# Designing a minibinder against an archaeal GNAT acetyltransferase

The target was an acetyltransferase (GNAT) family protein from Archaea.

Target sequence: MEVVRPTISDVETLVDCWVELAADQRQHGSRLLTEPNREAVTDVVARHVVTEGVLIAREENENAETDAEKGILGFVMYHVEDGHYQQDQSTGVIVNLYVRPAARGNSIGTDLLDAAETELAEAGADTVSLEVLAANSDARRFYSRHGYESHRIELAKRIENDTHSKGDP

Starting binder sequence: MSLYERAVEASARKAREYPANADQKIDEALIFFRLGRAAEGKKVNWRDLKLNPASLEAVEELAERVLELGEQGRDEEAIRLVDEFVQ

Predicted complex (target, then binder):
Amino acid sequence: MEVVRPTISDVETLVDCWVELAADQRQHGSRLLTEPNREAVTDVVARHVVTEGVLIAREENENAETDAEKGILGFVMYHVEDGHYQQDQSTGVIVNLYVRPAARGNSIGTDLLDAAETELAEAGADTVSLEVLAANSDARRFYSRHGYESHRIELAKRIENDTHSKGDP
Amino acid sequence: MSLYERAVEASARKAREYPANADQKIDEALIFFRLGRAAEGKKVNWRDLKLNPASLEAVEELAERVLELGEQGRDEEAIRLVDEFVQ
């Protein structure tokens, strides 16, 4: 396994991986649709490839004649935050980190995370932030082991007082 | 690597080499990416491109001209056309 920058020809495969990630996250309560977002995600992924904000873990196959014959085991997508307000620190953001199920248990997630943090530091980031679904306890433990702590908590509530559906109590 | 992929990589390289123009060069790269997808017959949503409010008709005409130049091996002219379009 090696961690490398993709080229623009890898975008379709990366979008496939993103759709897998989105589907996987639904078991943790994600409301993000999968295939309906493919076109929008294609543009997002392409932008990150062009700005060098994607790394892939590529399968090493000494018999492969081209990079297209090597499998993608996982990816990380990231960028330096460009906010509207001035801040006292430059923040890198990890948007996605995904390892395909068949490749899990081989420290690939650690390798991708470490490489992304290195790239963000080289780009001038002072801190790195990310979001994880509250119900995804495995991911929360993984990031905790890598020094991440809670910084901001997103809270959500379903709105239930729909008088059109039930009439007035 | 296709003409459009080479153009994407060229524009991306210019974005890194000339930071003052980085946003423009990134936008050019993404236009080339969409042109490559259109040339392959894939669906492309030109209205979501926030970089240039050009009409769909104008973008389609650009795509056709850039493809024609690419078939003729006139890559630099194709890149120049995209540069002019995003001005």
């Amino acid at each position: 396994m090696e961690v490398v920058r993709p080229t623009i020809s890898d975008v379709e495969t990366l979008v496939d991986c993103w759709v897998e990630l989105a589907a996987d996250q639904r078991q943790h309560g994600s409301r993000l649709l999968t295939e309906p977002n493919r076109e929008a995600v294609t543009d997002v992924v392409a932008r990150h490839v062009v700005t060098e904000g994607v790394l892939i873990a590529r399968e090493e196959n000494e018999n492969a004649e081209t990079d297209a014959e090597k499998g993608i085991l996982g990816f990380v997508m990231y960028h330096v935050e460009d906010g509207h307000y001035q801040q006292d620190q430059s923040t890198g953001v990890i948007v996605n980190l995904y390892v395909r199920p068949a490749a899990r248990g081989n420290s690939i997630g650690t390798d991708l995370l470490d490489a992304a943090e290195t790239e963000l530091a080289e780009a001038g980031a002072d801190t790195v932030s990310l979001e994880v679904l509250a119900a995804n306890s495995d991911a929360r433990r993984f990031y905790s082991r890598h020094g991440y702590e809670s910084h901001r908590i997103e809270l959500a509530k379903r709105i239930e007082n729909d008088t059109h559906s039930k009439g007035d109590p | 690597m296709s003409l459009y992929e080479r153009a994407v990589e060229a524009s991306a390289r210019k974005a890194r080499e000339y930071p003052a123009n980085a946003d423009q060069k990134i936008d050019e790269a993404l236009i080339f990416f969409r042109l490559g997808r259109a040339a392959e017959g894939k669906k492309v949503n030109w209205r979501d491109l926030k970089l240039n409010p050009a009409s769909l008709e104008a973008v389609e005409e650009l795509a056709e001209r850039v493809l024609e130049l690419g078939e003729q091996g006139r890559d630099e002219e194709a890149i120049r056309l995209v540069d002019e379009f995003v001005q």

All structures and outcomes described here were predicted by a model, and none was measured in an experiment.

## Candidate 1: V8F and K42R

With V8F and K42R, the binder scored below the starting design. In helix 1, Phe8 kept valine's contact with target Ile8 and also reached Val49 and Val50, while the loop residue Arg42 preserved the salt bridge to target Glu12. Binder Arg16 gained a hydrogen bond to the target's Val50 backbone, but binder Ile26 lost contact with Thr51. These changes did not clearly explain the decline.

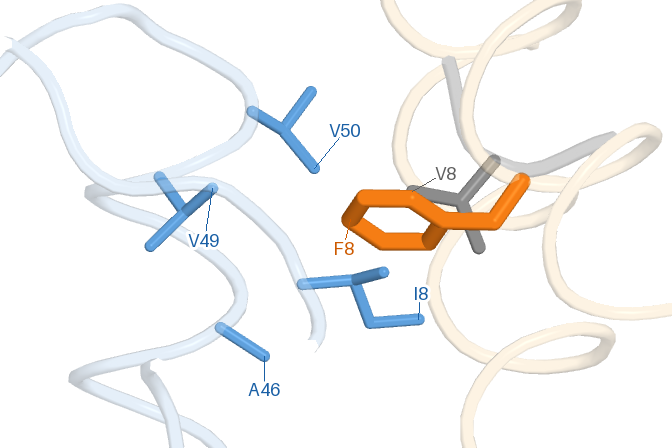
V8F, with the old side chain in gray, the new one in orange, and target Ile8, Ala46, Val49 and Val50 in blue. In every panel, a dashed line is a polar contact in that particular model; the text counts only contacts that most of the models share.

## Candidate 2: L30R and K43P

L30R with K43P was predicted to impair binding. Leu30, in binder helix 2, had rested against target Ala46 and Arg47. Arginine formed a salt bridge with target Asp43 but gave up Ala46 and brought its positive charge close to Arg47, which may have outweighed the gain. Binder position 43 only grazed target Glu39, whether as lysine or proline.

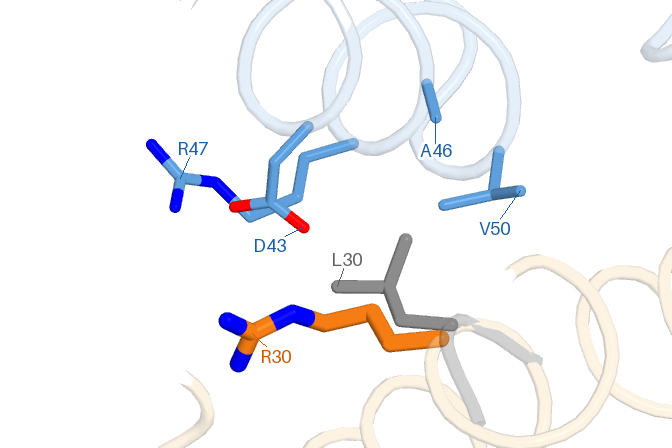
L30R beside target Asp43, Ala46, Arg47 and Val50.

## Candidate 3: F33L and R37Y

The candidate carrying F33L and R37Y scored far below the running best. Binder Phe33 had nestled among target Ile8, Val11, Thr42 and Ala46, whereas the smaller leucine merely brushed Val11 and Ala46. Binder Tyr37 lay against target Glu12 and Thr42 but could not reproduce arginine's salt bridge to Glu12. Looser packing and the missing charge were both plausible causes.

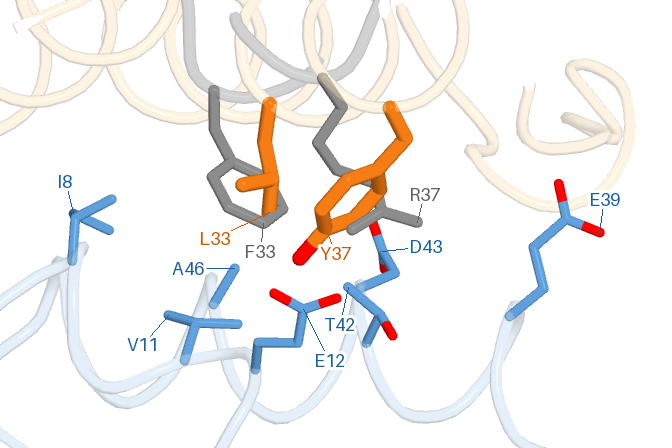
F33L and R37Y with target Ile8, Val11, Glu12, Thr42 and Ala46.

## Candidate 4: R34N and E40M

Combining R34N with E40M sharply decreased predicted affinity. Binder Arg34 had formed a salt bridge with target Asp43, which a short, neutral asparagine cannot do. Binder Glu40 had sat near the like charge of target Glu12, so neutralizing it seemed the less likely cause. The model could not place this candidate reliably, however, leaving the new contacts unknown.

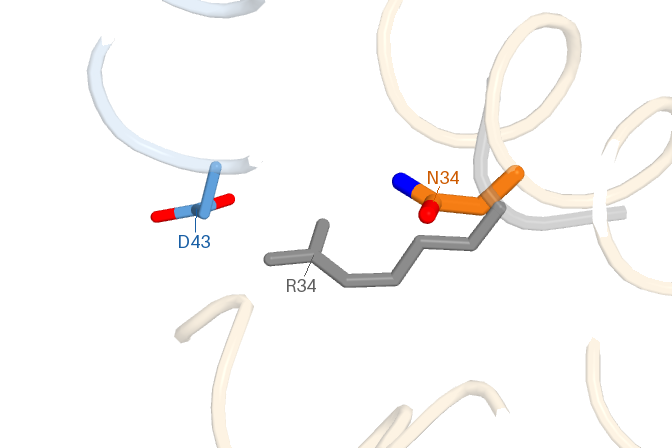
R34N next to target Asp43.

## Candidate 5: F33S and R34H

F33S and R34H together were predicted to be severely damaging, and no dependable bound structure emerged. Serine is too small and polar to replace the binder's Phe33 ring against target Ile8, Val11, Thr42 and Ala46. Histidine, usually neutral, was probably a poor substitute for binder Arg34 opposite target Asp43.

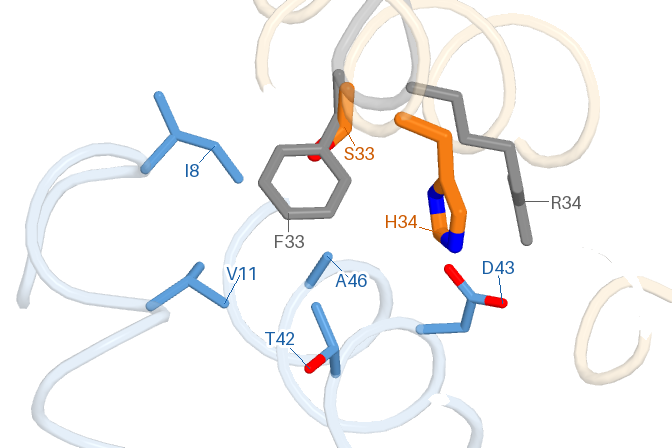
F33S and R34H laid onto the earlier design's pose, near target Ile8, Val11, Thr42, Asp43 and Ala46.

## Candidate 6: L30D and E40K

For L30D with E40K, the predicted effect was strongly negative, and the binder's placement became uncertain. Aspartate replaced the leucine that had covered target Ala46 and Arg47, perhaps forcing a charge against nonpolar surface near the acidic Asp43. Binder Lys40 should have suited target Glu12 better than glutamate did, but any such benefit failed to rescue the pair.

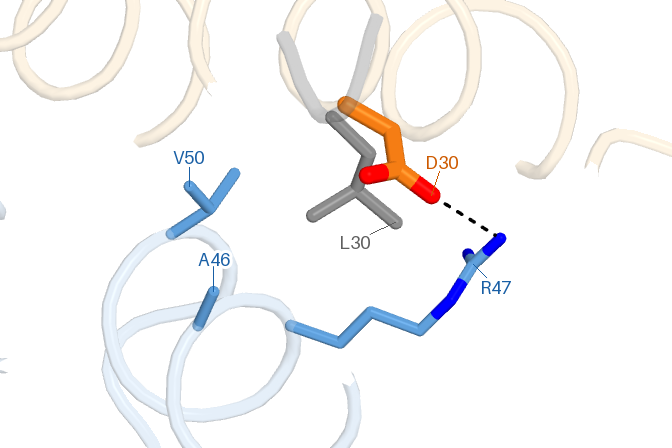
L30D facing target Ala46, Arg47 and Val50.

## Candidate 7: R16G and R37L

R16G plus R37L was predicted to impair binding greatly. The mutations removed the binder side chains that had formed salt bridges with target Glu52 and Glu12, respectively, and glycine may also have destabilized helix 1. With no trustworthy model of the new complex, these explanations rested on the old contacts.

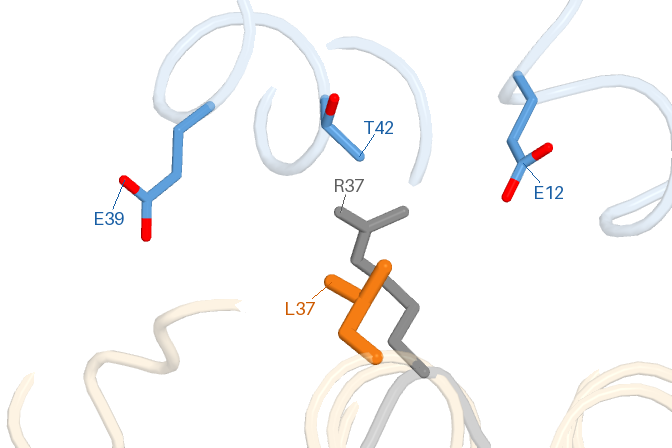
R37L among target Glu12, Glu39 and Thr42.

## Candidate 8: I26L and R37E

After I26L and R37E, predicted affinity decreased. Binder Leu26 touched target Val50 and Thr51 as isoleucine had, although nearby Ala29 of the binder lost its contact with Val50. Binder Glu37 forfeited the salt bridge to target Glu12 and scarcely reached Thr42, making the charge reversal the likelier cause.

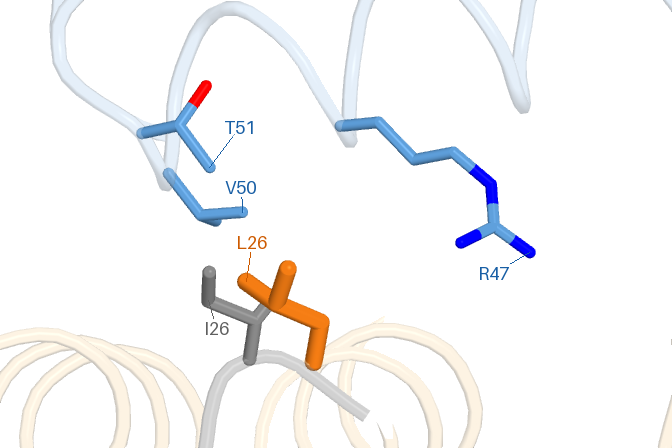
I26L against target Arg47, Val50 and Thr51.

## Candidate 9: E5K and F33H

The E5K and F33H candidate scored below the running best. Binder Lys5 retained glutamate's contact with target Ile8 but lost Ser9. Binder His33 still met target Ile8 and Ala46 but no longer Val11 or Thr42, suggesting that a smaller, more polar ring did only part of phenylalanine's job.

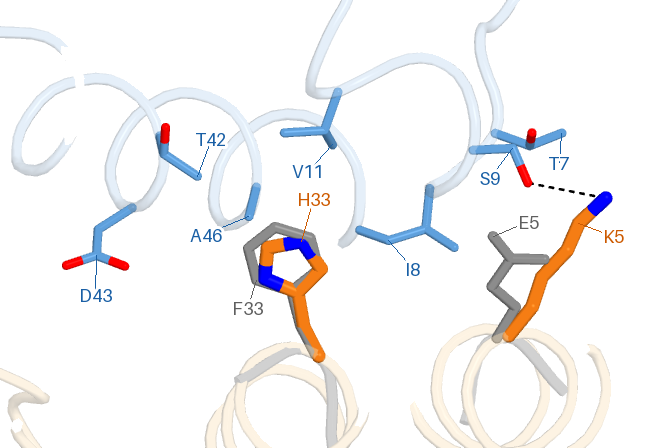
F33H and E5K with target Ile8, Ser9, Val11, Thr42 and Ala46.

## Candidate 10: D27G and K42L

D27G and K42L had a large negative predicted effect, with no convincing bound arrangement. Binder Asp27 had only skimmed target Arg47, but glycine there could have weakened helix 2. Leucine at binder position 42 removed the charge that had paired with target Glu12. Either mutation might have been responsible.

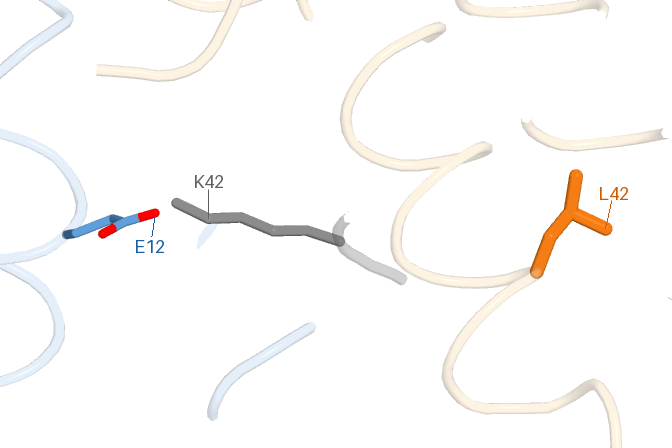
K42L superimposed on the earlier design's pose, beside target Glu12.

## Candidate 11: I26V and K43R

I26V and K43R were predicted to be tolerated, scoring about level with the running best. Binder Val26 kept target Val50 and Thr51 and added Arg47, while binder Arg43 turned a glancing contact with target Glu39 into packing and a salt bridge. The extra contacts brought no clear advantage, and the starting design remained the running best.

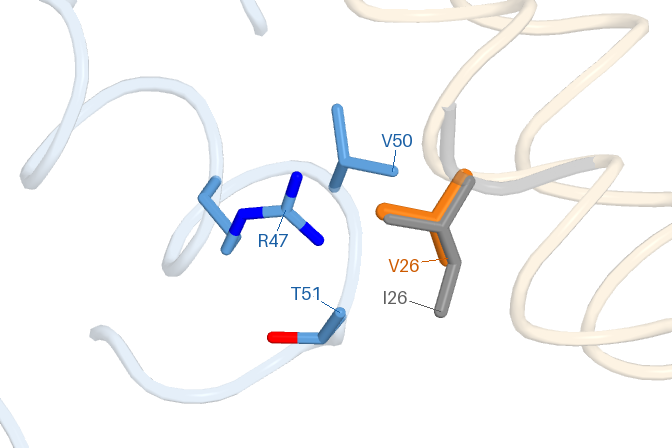
I26V alongside target Arg47, Val50 and Thr51.

## Candidate 12: E40R and D75E

E40R with D75E was predicted to improve binding, and both mutations were carried forward. At binder position 40, a like-charge encounter with target Glu12 became a salt bridge, while binder Lys42 gave up its own bridge to that residue. Position 75, in binder helix 4, had no consistent target contact before or after. Replacing repulsion with attraction was therefore the likely explanation, although E40R was not tested alone.

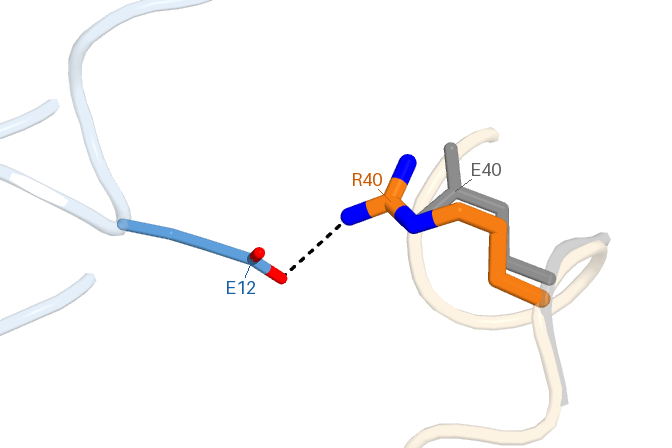
E40R opposite target Glu12.

## Candidate 13: A12F and F33N

Adding A12F and F33N to the new running best decreased predicted affinity steeply and left the binding geometry unresolved. Binder Ala12 had fitted against target Val50, where phenylalanine may have been too bulky. Asparagine at binder position 33 offered a small polar group in place of the ring that had spanned target Ile8, Val11, Thr42 and Ala46.

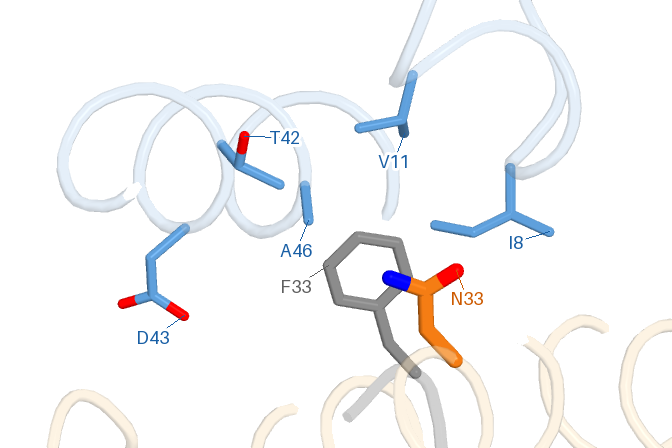
F33N amid target Ile8, Val11, Thr42 and Ala46.

## Candidate 14: F33L and R37Y

F33L and R37Y, now made in the binder carrying Arg40, again scored far below the running best. In that design, binder Phe33 held its usual patch, and Arg37 touched target Thr42 and paired with Glu39 instead of Glu12. This time the mutant could not be positioned with confidence. The Arg40 salt bridge apparently could not compensate for the two substitutions.

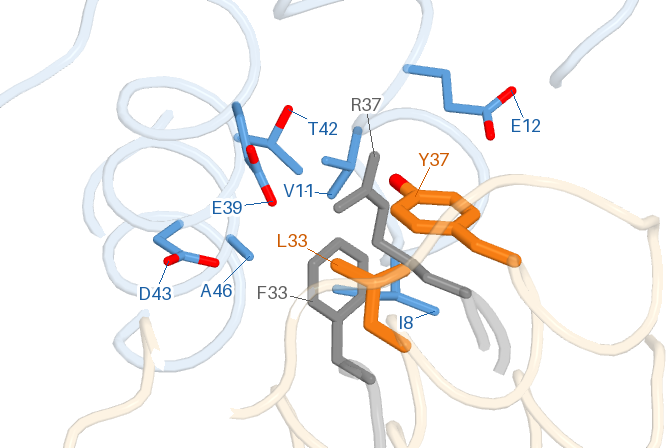
F33L and R37Y near target Ile8, Val11, Glu12, Glu39, Thr42 and Ala46.

## Candidate 15: L30M and R34K

L30M and R34K were predicted to be advantageous, and this candidate became the running best. Binder Met30 kept leucine's contacts with target Ala46 and Arg47 and extended to Asp43, while binder Lys34 maintained the salt bridge to Asp43. The longer, flexible methionine may have followed the target helix more closely without adding a charge, though lysine could also have contributed.

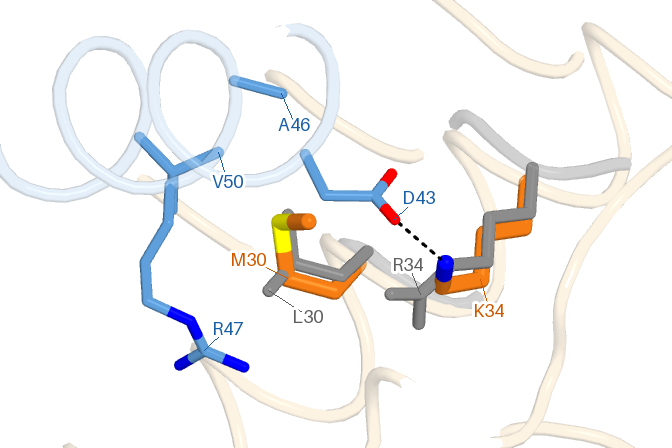
L30M and R34K along target Asp43, Ala46, Arg47 and Val50.

## Candidate 16: I26D and M30E

Introducing I26D and M30E was predicted to impair binding severely, and the model found no reliable fit. Binder Ile26 had covered target Val50 and Thr51, and Met30 had lain across target Asp43, Ala46 and Arg47. Burying carboxylates there would be costly because they must shed water, and the target's positive Arg47 was apparently not enough to repay that cost.

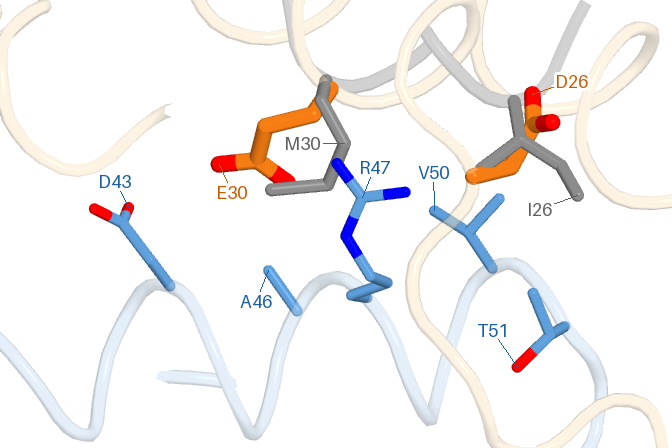
M30E and I26D mapped onto the earlier design's pose, with target Asp43, Ala46, Arg47, Val50 and Thr51.

## Candidate 17: Q24L and G70A

With Q24L and G70A, predicted affinity increased, and both mutations joined the running best. Neither binder position, in helices 2 and 3 respectively, made a persistent target contact before or after, so the contacts did not explain the gain. Alanine favors helices much more than glycine does, and leucine also suits them, making a steadier binder fold one possibility.

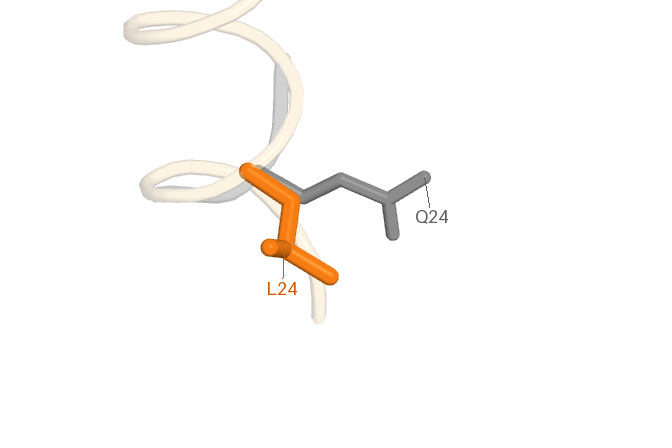
Q24L on the binder, with no target residue close enough to be drawn.

## Candidate 18: F33I and R40E

The pairing of F33I and R40E was predicted to be highly damaging and was not kept. No credible complex was obtained, but the old contacts suggested reasons. Branched isoleucine lacks the broad face that binder Phe33 had presented to target Ile8, Val11, Thr42 and Ala46. Glutamate at binder position 40 would have traded the salt bridge with target Glu12 for the original repulsion.

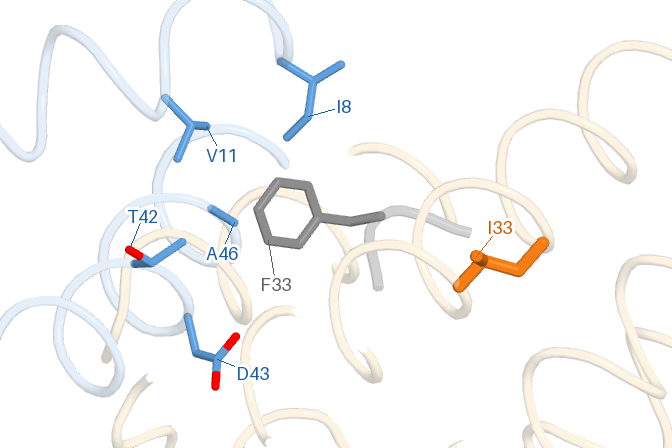
F33I overlaid on the earlier design's pose, among target Ile8, Val11, Thr42 and Ala46.

## The final design and what the predictions favored

Candidate 17 was the best overall, scoring far above the starting design with a confidently predicted interface. It carried Q24L, L30M, R34K, E40R, G70A and D75E.

Final binder sequence: MSLYERAVEASARKAREYPANADLKIDEAMIFFKLGRAARGKKVNWRDLKLNPASLEAVEELAERVLELAEQGREEEAIRLVDEFVQ

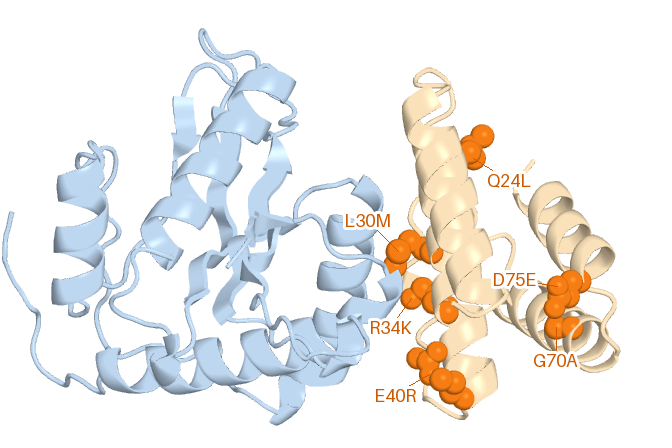
The whole final complex, with the target in pale blue, the binder in pale orange and the side chains that differ from the start as orange spheres.

The predictions favored a nonpolar strip along binder helix 2. This meant phenylalanine at position 33 against target Ile8, Val11, Thr42 and Ala46, a flexible hydrophobic residue such as methionine at 30, and isoleucine or valine at 26 beside target Val50 and Thr51. The binder's small Ala12 and Ala29 also met target Val50, while its Glu5 and Val8 lay against target Ile8.

Around that strip, the predictions favored positive binder side chains facing the target's acids: Arg16 at Glu52, lysine or arginine at position 34 at Asp43, and Arg37 and Arg40 at Glu12. The target's Arg47 took the opposite charge, forming salt bridges with binder Asp27 and Asp48 in the final model. Helix-friendly residues away from the interface may have helped too.

The changes to avoid, according to the predictions, were smaller or polar replacements for binder Phe33, charges at positions 26 or 30, an acid at 40, glycine within the contacting helices, and loss of the positive charges paired with the target. Because every candidate carried two mutations, each of these single-position preferences remained an inference.